# Reading a nanobody interface with a PAAR domain-containing protein

The starting design is a 124-residue nanobody set against a PAAR domain-containing protein from Betaproteobacteria. Its CDR3 loop runs alongside a target strand, while framework and CDR2 residues meet nearby loops.

Target sequence: MAQRPVIRKGDTTSHGGVVVTGDETVVIFGQPMARVGDQVTCPRCNGTHVIVEGIETTGSDRKTALEGMKTSCGATLIASQRFYQLG

Starting nanobody: QVQLVESGGSLVQPGGSLRLSCAASGRTSSITAMGWFRQAPGKEREFVAAINWKVGFKNYADSAKGRFTLSRDNTKNTVYLQMNSLKPDDTAVYYCAALVRLPTRRPITIEIYWGQGTQVTVSS

Modelled complex:
């Protein structure tokens, strides 16, 4: 019911990281939509990090990431746009 | 082919009210959301408010919450922004925007279409 901004490649995390992959088949204002399993960087945490939360959506093979959802190192995703929202 | 026409921008005193309108025409069946952004002199354009076209969910920037109300006329593809308790910091060009799902097969593409803007000035 409540909607939240969609996360895209290039968006940041609460740890100062960056989402570095996305779904090239779904483009939102010029940037690929991010999904569960997409890679994120983290300047605070060792190792490889990925998005681990999402919602089911039409048109993607993996769950769509929204603002406030988590990465594998516990960071939260921060959207760079607020117009396109899902829920 | 989506055209957006704004109206309602004016000079108003602090504490006053204005109602902005935006009418969409053209291929309006491809619109998934409509809303408002604003750009003050020397600042970047910022999100103000939007309504999801299918489910009617509204969201507001923090600067708008409690003072601005977004509404729509379902029969006319029109959105309104009721702005109350206006402050000098609300002075800006207000742009209507629509989220449009392009008719392409792949990739699935969502783009923003913009109106030409309407000036709101809050000054005593």
């Amino acid at each position: 019911m409540a909607q939240r901004p969609v996360i895209r490649k290039g968006d940041t995390t609460s740890h100062g990281g960056v989402v570095v992959t996305g779904d090239e088949t779904v483009v939102i204002f010029g940037q690929p939509m991010a999904r569960v399993g997409d890679q994120v960087t983290c300047p605070r945490c060792n190792g490889t990090h990925v998005i681990v939360e999402g919602i089911e959506t039409t048109g993607s093979d993996r769950k769509t990431a929204l603002e406030g959802m988590k990465t594998s190192c516990g960071a939260t995703l921060i959207a760079s746009q607020r117009f396109y929202q899902l829920g | 082919q989506v055209q957006l026409v704004e109206s309602g921008g004016s000079l108003v005193q602090p504490g006053g009210s204005l109602r902005l309108s935006c009418a969409a025409s053209g291929r309006t069946s491809s619109i998934t959301a409509m809303g408002w952004f604003r750009q003050a002199p020397g600042k970047e354009r910022e999100f103000v408010a939007a309504i999801n076209w299918k489910v009617g969910f509204k969201n507001y920037a923090d600067s708008a919450k409690g003072r601005f109300t977004l509404s729509r006329d379902n029969t006319k593809n029109t959105v309104y922004l009721q702005m109350n308790s206006l402050k000098p910091d609300d002075t800006a060009v207000y742009y209507c925007a629509a989220l449009v799902r392009l008719p392409t097969r792949r990739p699935i593409t969502i783009e923003i279409y913009w109106g030409q803007g309407t000036q709101v000035t809050v000054s005593s």

Numbering runs sequentially along each chain, without an antibody scheme. Binder Ile108 and Ile110 form backbone hydrogen bonds along target residues 25 to 29. Binder Phe37, Phe47, Ala50, Ala97, Leu99 and Ile112 gather around target Phe83.

All structures and outcomes here come from computer prediction, with nothing measured. Every change is made in the binder, and each variant is compared with the incumbent, the best design so far.

## Alanine 97 to lysine, leucine 99 to phenylalanine, isoleucine 108 to threonine

Ala97 touches target Phe83, Leu99 touches target Phe29, Phe83 and Tyr84, and Ile108 rests on target Val26. Predicted affinity falls sharply, and no reliable pose emerges. A lysine beside an aromatic ring could be costly to bury, but any of the changes may contribute.

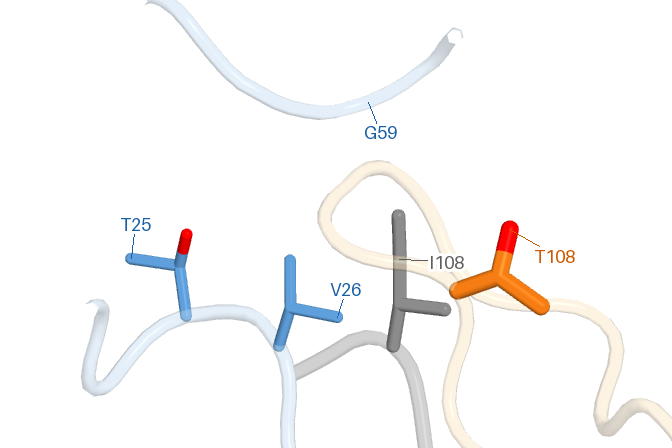
Isoleucine 108 to threonine, overlaid on the earlier pose near target Thr25, Val26 and Gly59, with the old side chain gray, the new orange and target residues blue. The close-ups each come from a single predicted structure, whose polar contacts are dashed; the text goes by what most predictions agree on, which may be fewer bonds.

## Phenylalanine 57 to serine, isoleucine 108 to serine

Phe57 lies against target Ala2 and Gln3, and Ile108 against target Val26. This variant is a poorer predicted binder. Ser57 only grazes Gln3, while Ser108 keeps the backbone bonds but loses Val26. Both serines give up nonpolar surface, which probably explains the decline.

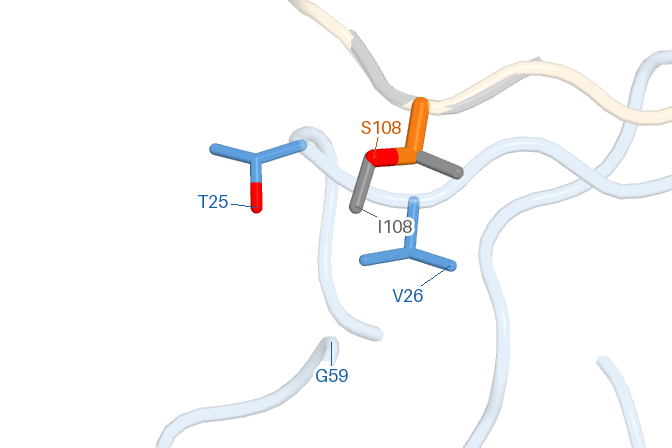
Isoleucine 108 to serine, with target Thr25, Val26 and Gly59.

## Proline 107 to valine

Pro107 sits against target Thr25 and Val27. Computed binding is essentially unchanged. Val107 retains only Thr25, and binder Ile108 slips off target Val26, so the proline ring appears dispensable. The incumbent stays.

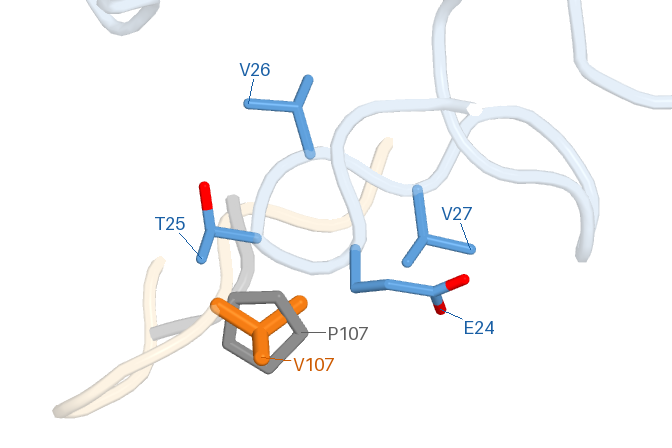
Proline 107 to valine, beside target Glu24 through Val27.

## Glycine 35 to leucine, isoleucine 110 to tryptophan

Gly35 brushes target Phe83, while Ile110 touches target Ile28 and pairs with the backbone of target Val27 and Phe29. The calculation strongly disfavors the variant and cannot place it with confidence. Both replacements add bulk, so crowding at either site is plausible.

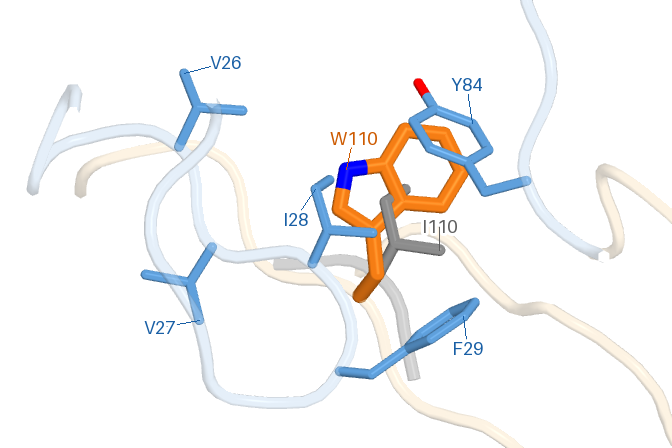
Isoleucine 110 to tryptophan, overlaid on the earlier pose near target Val26 through Phe29 and Tyr84.

## Alanine 33 to glycine, arginine 106 to histidine, isoleucine 110 to leucine

Ala33 skims target Phe83, Arg106 has no stable partner, and Ile110 meets target Ile28. Predicted affinity rises, and the variant becomes the incumbent.

Leu110 keeps the backbone bonds and extends its packing to target Phe29 and Tyr84, while Gly33 and His106 gain nothing. Elsewhere, binder Phe57 loses target Ala2, binder Leu99 loses target Tyr84, and binder Asn59 loses its hydrogen bond to target Gln85. Leucine, branching farther from the backbone, may fit this hydrophobic patch better, although its effect is not isolated.

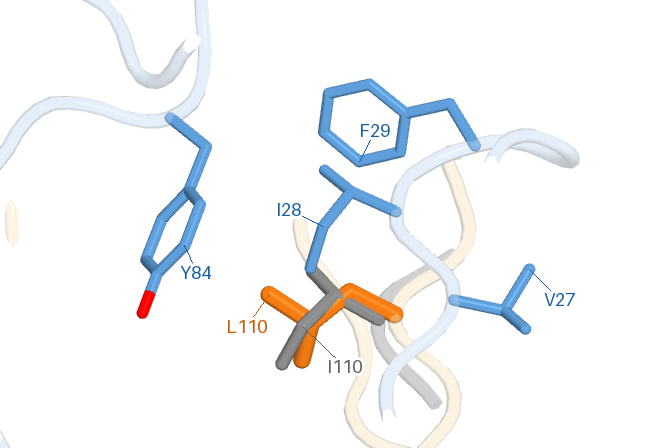
Isoleucine 110 to leucine, with target Val27, Ile28, Phe29 and Tyr84.

## Glycine 35 to alanine, phenylalanine 57 to tyrosine, isoleucine 108 to threonine

Gly35 lies at the edge of target Phe83, Phe57 touches target Gln3, and Ile108 covers target Val26. Computed binding drops steeply, leaving no trustworthy pose. Even a methyl group may be too much at 35, or threonine too polar at 108.

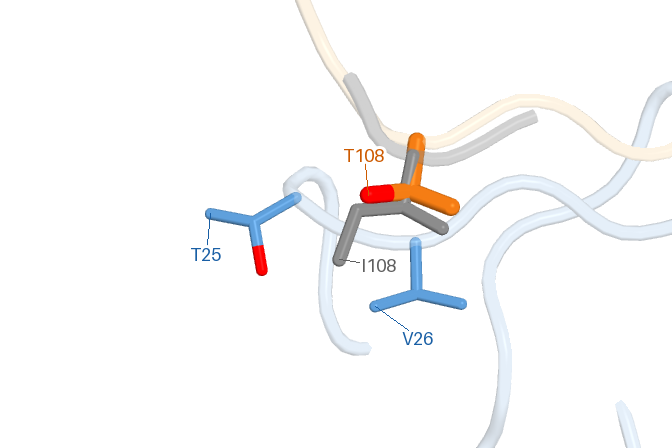
Isoleucine 108 to threonine, near target Thr25 and Val26.

## Proline 107 to alanine, isoleucine 112 to proline

Pro107 contacts target Thr25 and Val27, and Ile112 bridges target Phe29 and Phe83. The pair is predicted to impair binding. Ala107 keeps only Thr25 and Pro112 only Phe29. Binder Leu99 regains target Tyr84, but binder Ile108 loses target Val26 and binder Leu110 stops packing against Phe29. Since valine was tolerated at 107, the shorter, rigid proline at 112 is the likelier cause.

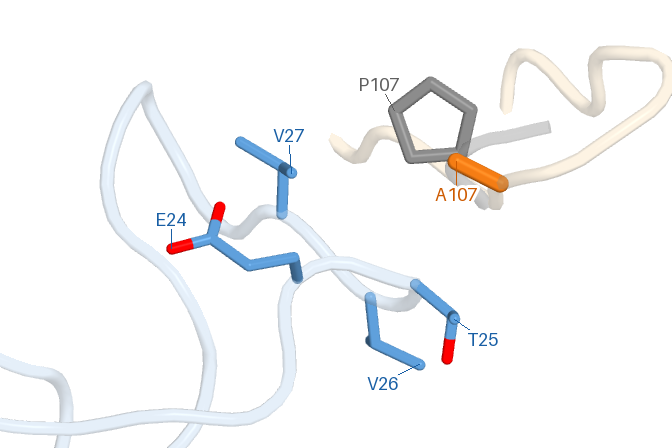
Proline 107 to alanine, beside target Glu24 through Val27.

## Leucine 99 to methionine

Leu99 now touches target Phe29 and Phe83. The methionine variant is a better predicted binder and takes over as incumbent. Met99 holds both rings and also reaches target Tyr84. Its longer, flexible side chain probably adapts well to this aromatic cluster, and here the gain belongs to a single change.

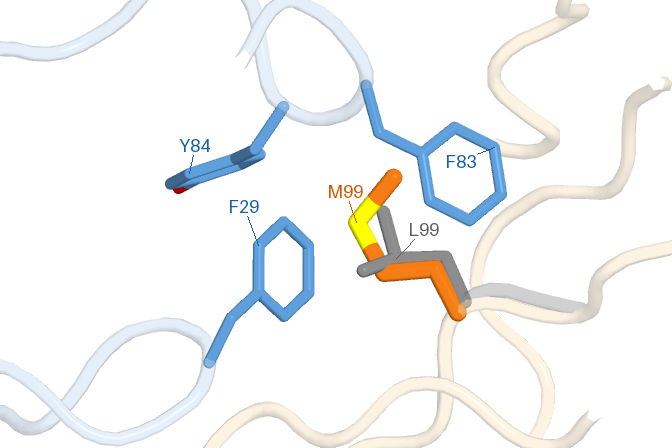
Leucine 99 to methionine, among target Phe29, Phe83 and Tyr84.

## Proline 107 to arginine, isoleucine 108 to leucine

Pro107 leans on target Thr25 and Val27, and Ile108 on target Val26. Computed binding goes up, and both changes are carried forward.

Arg107 forms a salt bridge with target Asp23, hydrogen bonds to target Thr25 and the backbone of target Gly59, and touches Val26. It also pairs backbone to backbone with Thr25, using an amide hydrogen that proline lacks. Leu108 keeps its backbone bonds and adds target Ile28, while binder His106 settles against Thr25. Charge pairing and broader hydrophobic contact may both help.

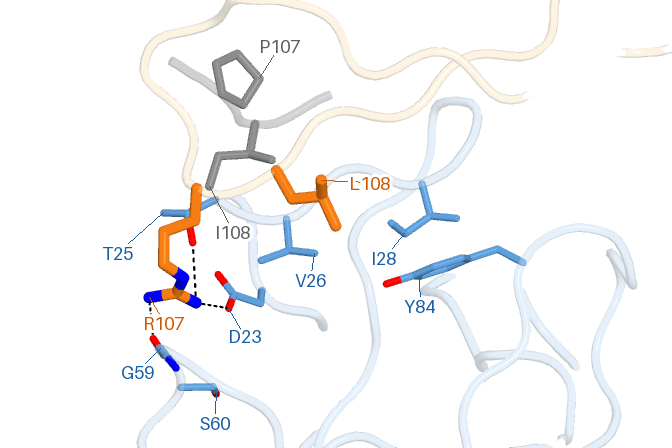
Proline 107 to arginine and isoleucine 108 to leucine, with the old binder overlaid on the new pose near target Asp23, Thr25, Val26, Ile28 and Gly59.

## Glycine 33 to alanine, asparagine 59 to valine

Gly33 makes glancing contact with target Phe83, and Asn59 touches target Gln85. Predicted affinity holds about level, so the incumbent remains. Ala33 is just as marginal, and Val59 adds target Gln3 without evident benefit. This suggests that glycine 33 contributed little earlier.

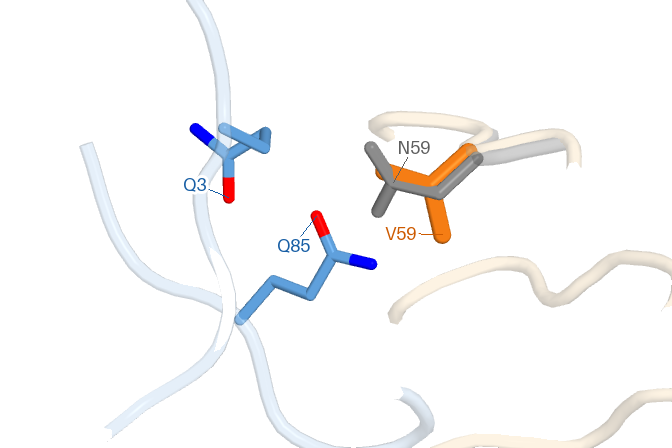
Asparagine 59 to valine, with target Gln3 and Gln85.

## Glycine 35 to tyrosine, arginine 107 to lysine, leucine 108 to arginine

Gly35 borders target Phe83, Arg107 pairs with target Asp23, and Leu108 covers target Val26 and Ile28. The result is a far poorer predicted binder with no dependable pose. Lysine preserves the charge at 107, so a large ring at 35 or a charge on the nonpolar patch at 108 seems more suspect.

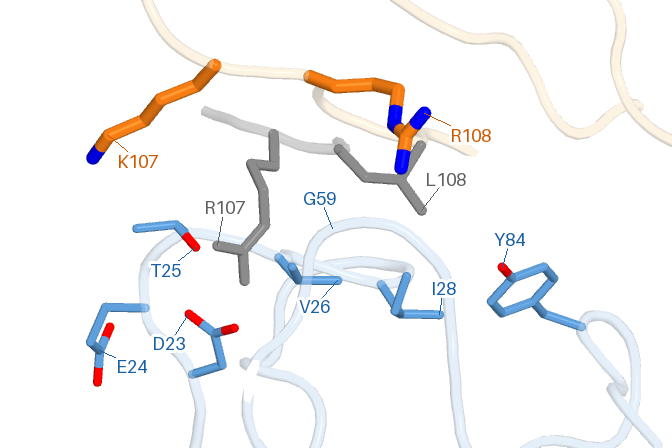
Arginine 107 to lysine and leucine 108 to arginine, overlaid on the earlier pose near target Asp23, Thr25, Val26 and Ile28.

## Phenylalanine 57 to tyrosine, leucine 110 to isoleucine, isoleucine 112 to glutamate

Phe57 meets target Gln3, Leu110 contacts target Ile28, Phe29 and Tyr84, and Ile112 spans target Phe29 and Phe83. Predicted affinity falls a long way.

Tyr57 still meets Gln3. Ile110 touches target Val26, Ile28 and Tyr84 but loses the backbone pairing. Glu112 stays against Phe29 and hydrogen bonds to its backbone, yet leaves Phe83. Isoleucine 110 paired normally in the starting design, so the charge at 112 may be what displaces the loop.

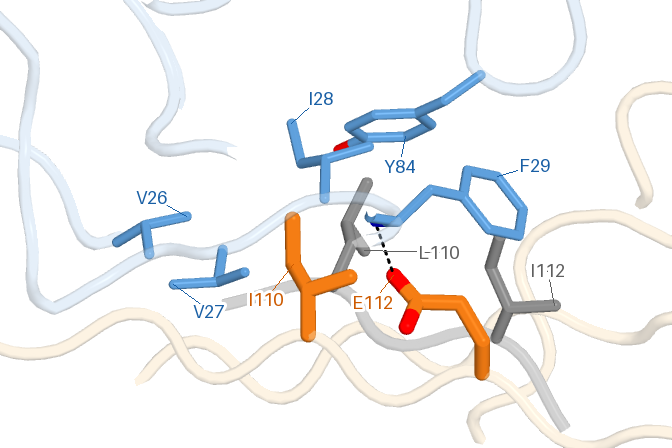
Leucine 110 to isoleucine and isoleucine 112 to glutamate, with the old binder overlaid on the new pose near target Val26 through Phe29 and Tyr84.

## Leucine 110 to valine

Leu110 nestles among target Ile28, Phe29 and Tyr84. Valine is disfavored by the calculation. It keeps the same partners, but binder His106 leaves target Thr25, and binder Arg107 loses its salt bridge to target Asp23 and its backbone bond to Thr25. A shorter side chain at 110 may shift the loop enough to disturb contacts several residues away.

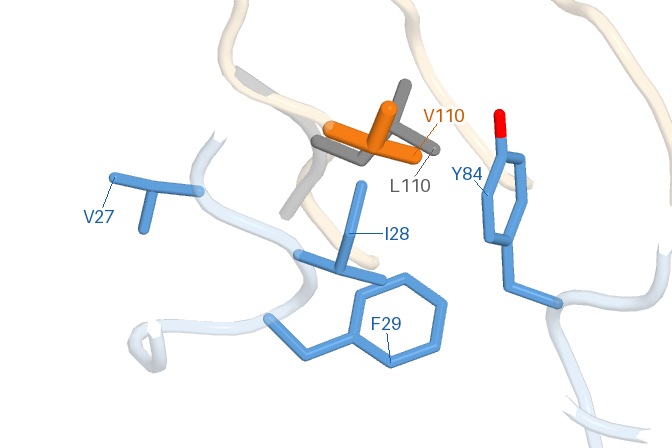
Leucine 110 to valine, with target Val27, Ile28, Phe29 and Tyr84.

## Methionine 34 to threonine, phenylalanine 57 to tyrosine, asparagine 59 to tyrosine

Met34 is marginally in contact with target Phe83, Phe57 touches target Gln3, and Asn59 touches target Gln85. Computed binding hardly moves, and the incumbent is kept. Thr34 and Tyr57 keep the old contacts, while Tyr59 adds Gln3 and a hydrogen bond to the Phe83 backbone. These extra contacts bring no clear gain. Tyrosine 57 looks tolerable, making it an unlikely cause of the earlier losses.

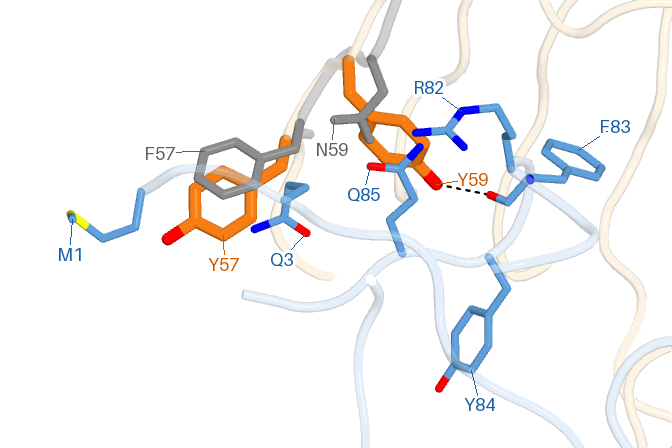
Asparagine 59 to tyrosine and phenylalanine 57 to tyrosine, near target Gln3, Phe83 and Gln85.

## Glycine 35 to lysine, leucine 108 to aspartate, leucine 110 to isoleucine

Gly35 flanks target Phe83, and the two leucines cover target Val26, Ile28, Phe29 and Tyr84. The combination is predicted to impair binding severely, and its placement is uncertain. Two new charges would face nonpolar surfaces, where shedding water is likely to be expensive.

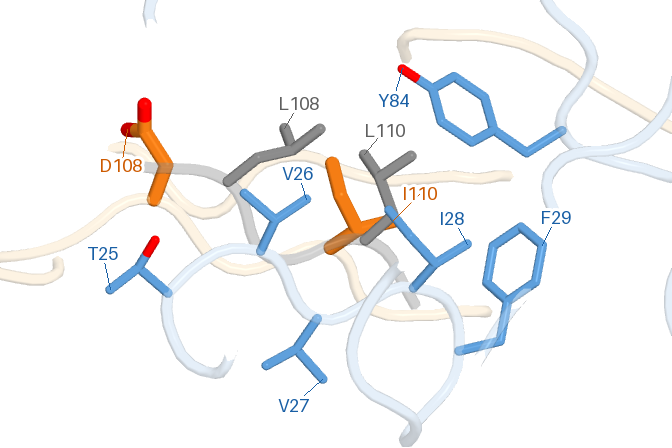
Leucine 110 to isoleucine and leucine 108 to aspartate, overlaid on the earlier pose near target Thr25 through Phe29 and Tyr84.

## Glycine 35 to arginine, alanine 97 to aspartate, leucine 110 to isoleucine

Gly35 and Ala97 adjoin target Phe83, while Leu110 touches target Ile28, Phe29 and Tyr84. Computed binding goes down dramatically, without a credible pose. Bulk and charge around Phe83 are the probable obstacles, though the changes cannot be separated.

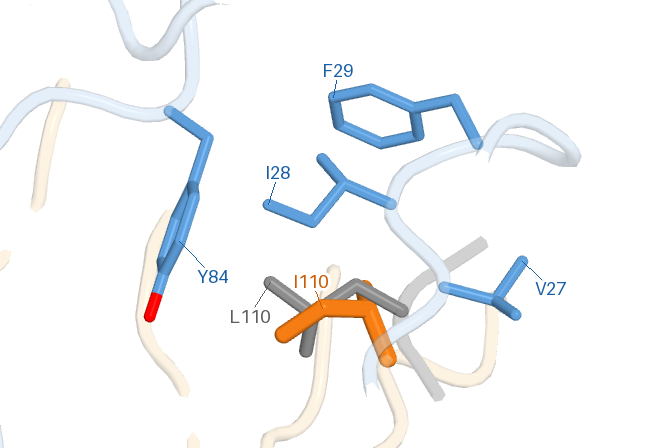
Leucine 110 to isoleucine, with target Val27, Ile28, Phe29 and Tyr84.

## The resulting design and what the target asks for

The best design overall carries Gly33, Met99, His106, Arg107, Leu108 and Leu110. It is a far better predicted binder than the start, with a confidently modelled interface.

Final nanobody: QVQLVESGGSLVQPGGSLRLSCAASGRTSSITGMGWFRQAPGKEREFVAAINWKVGFKNYADSAKGRFTLSRDNTKNTVYLQMNSLKPDDTAVYYCAAMVRLPTRHRLTLEIYWGQGTQVTVSS

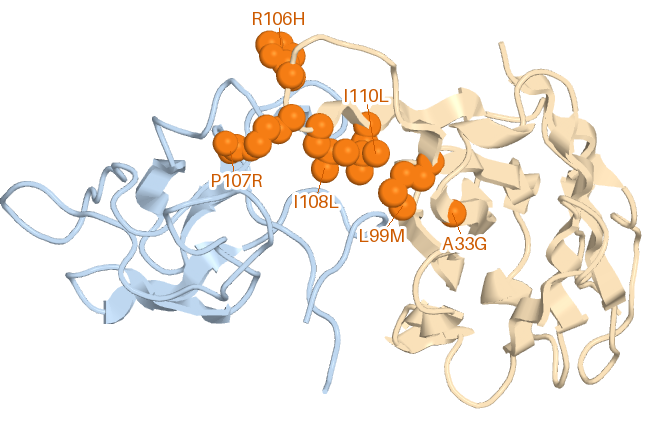
The final complex, with the target pale blue, the binder pale orange and side chains that differ from the start as orange spheres.

The predictions favor a CDR3 that pairs its backbone with target residues 25 to 29 and lays leucines 108 and 110 over target Val26, Ile28, Phe29 and Tyr84. At the polar end of that stretch, binder arginine 107 suits target Asp23 and Thr25. Target Phe83 calls for a nonpolar surround, supplied by binder Phe37, Phe47, Ala50, Ala97, Met99 and Ile112, with methionine preferred over leucine at 99. Binder positions 33, 34, 57 and 59 appear more forgiving.

The calculations argue against shortening binder residue 110 to valine, putting polar or charged side chains at 97, 108 or 112, and placing proline at 112. They also favor leaving binder Gly35 alone, since every variant replacing it is a far poorer predicted binder. Apart from valine 110, these cautions all rest on changes made in combination.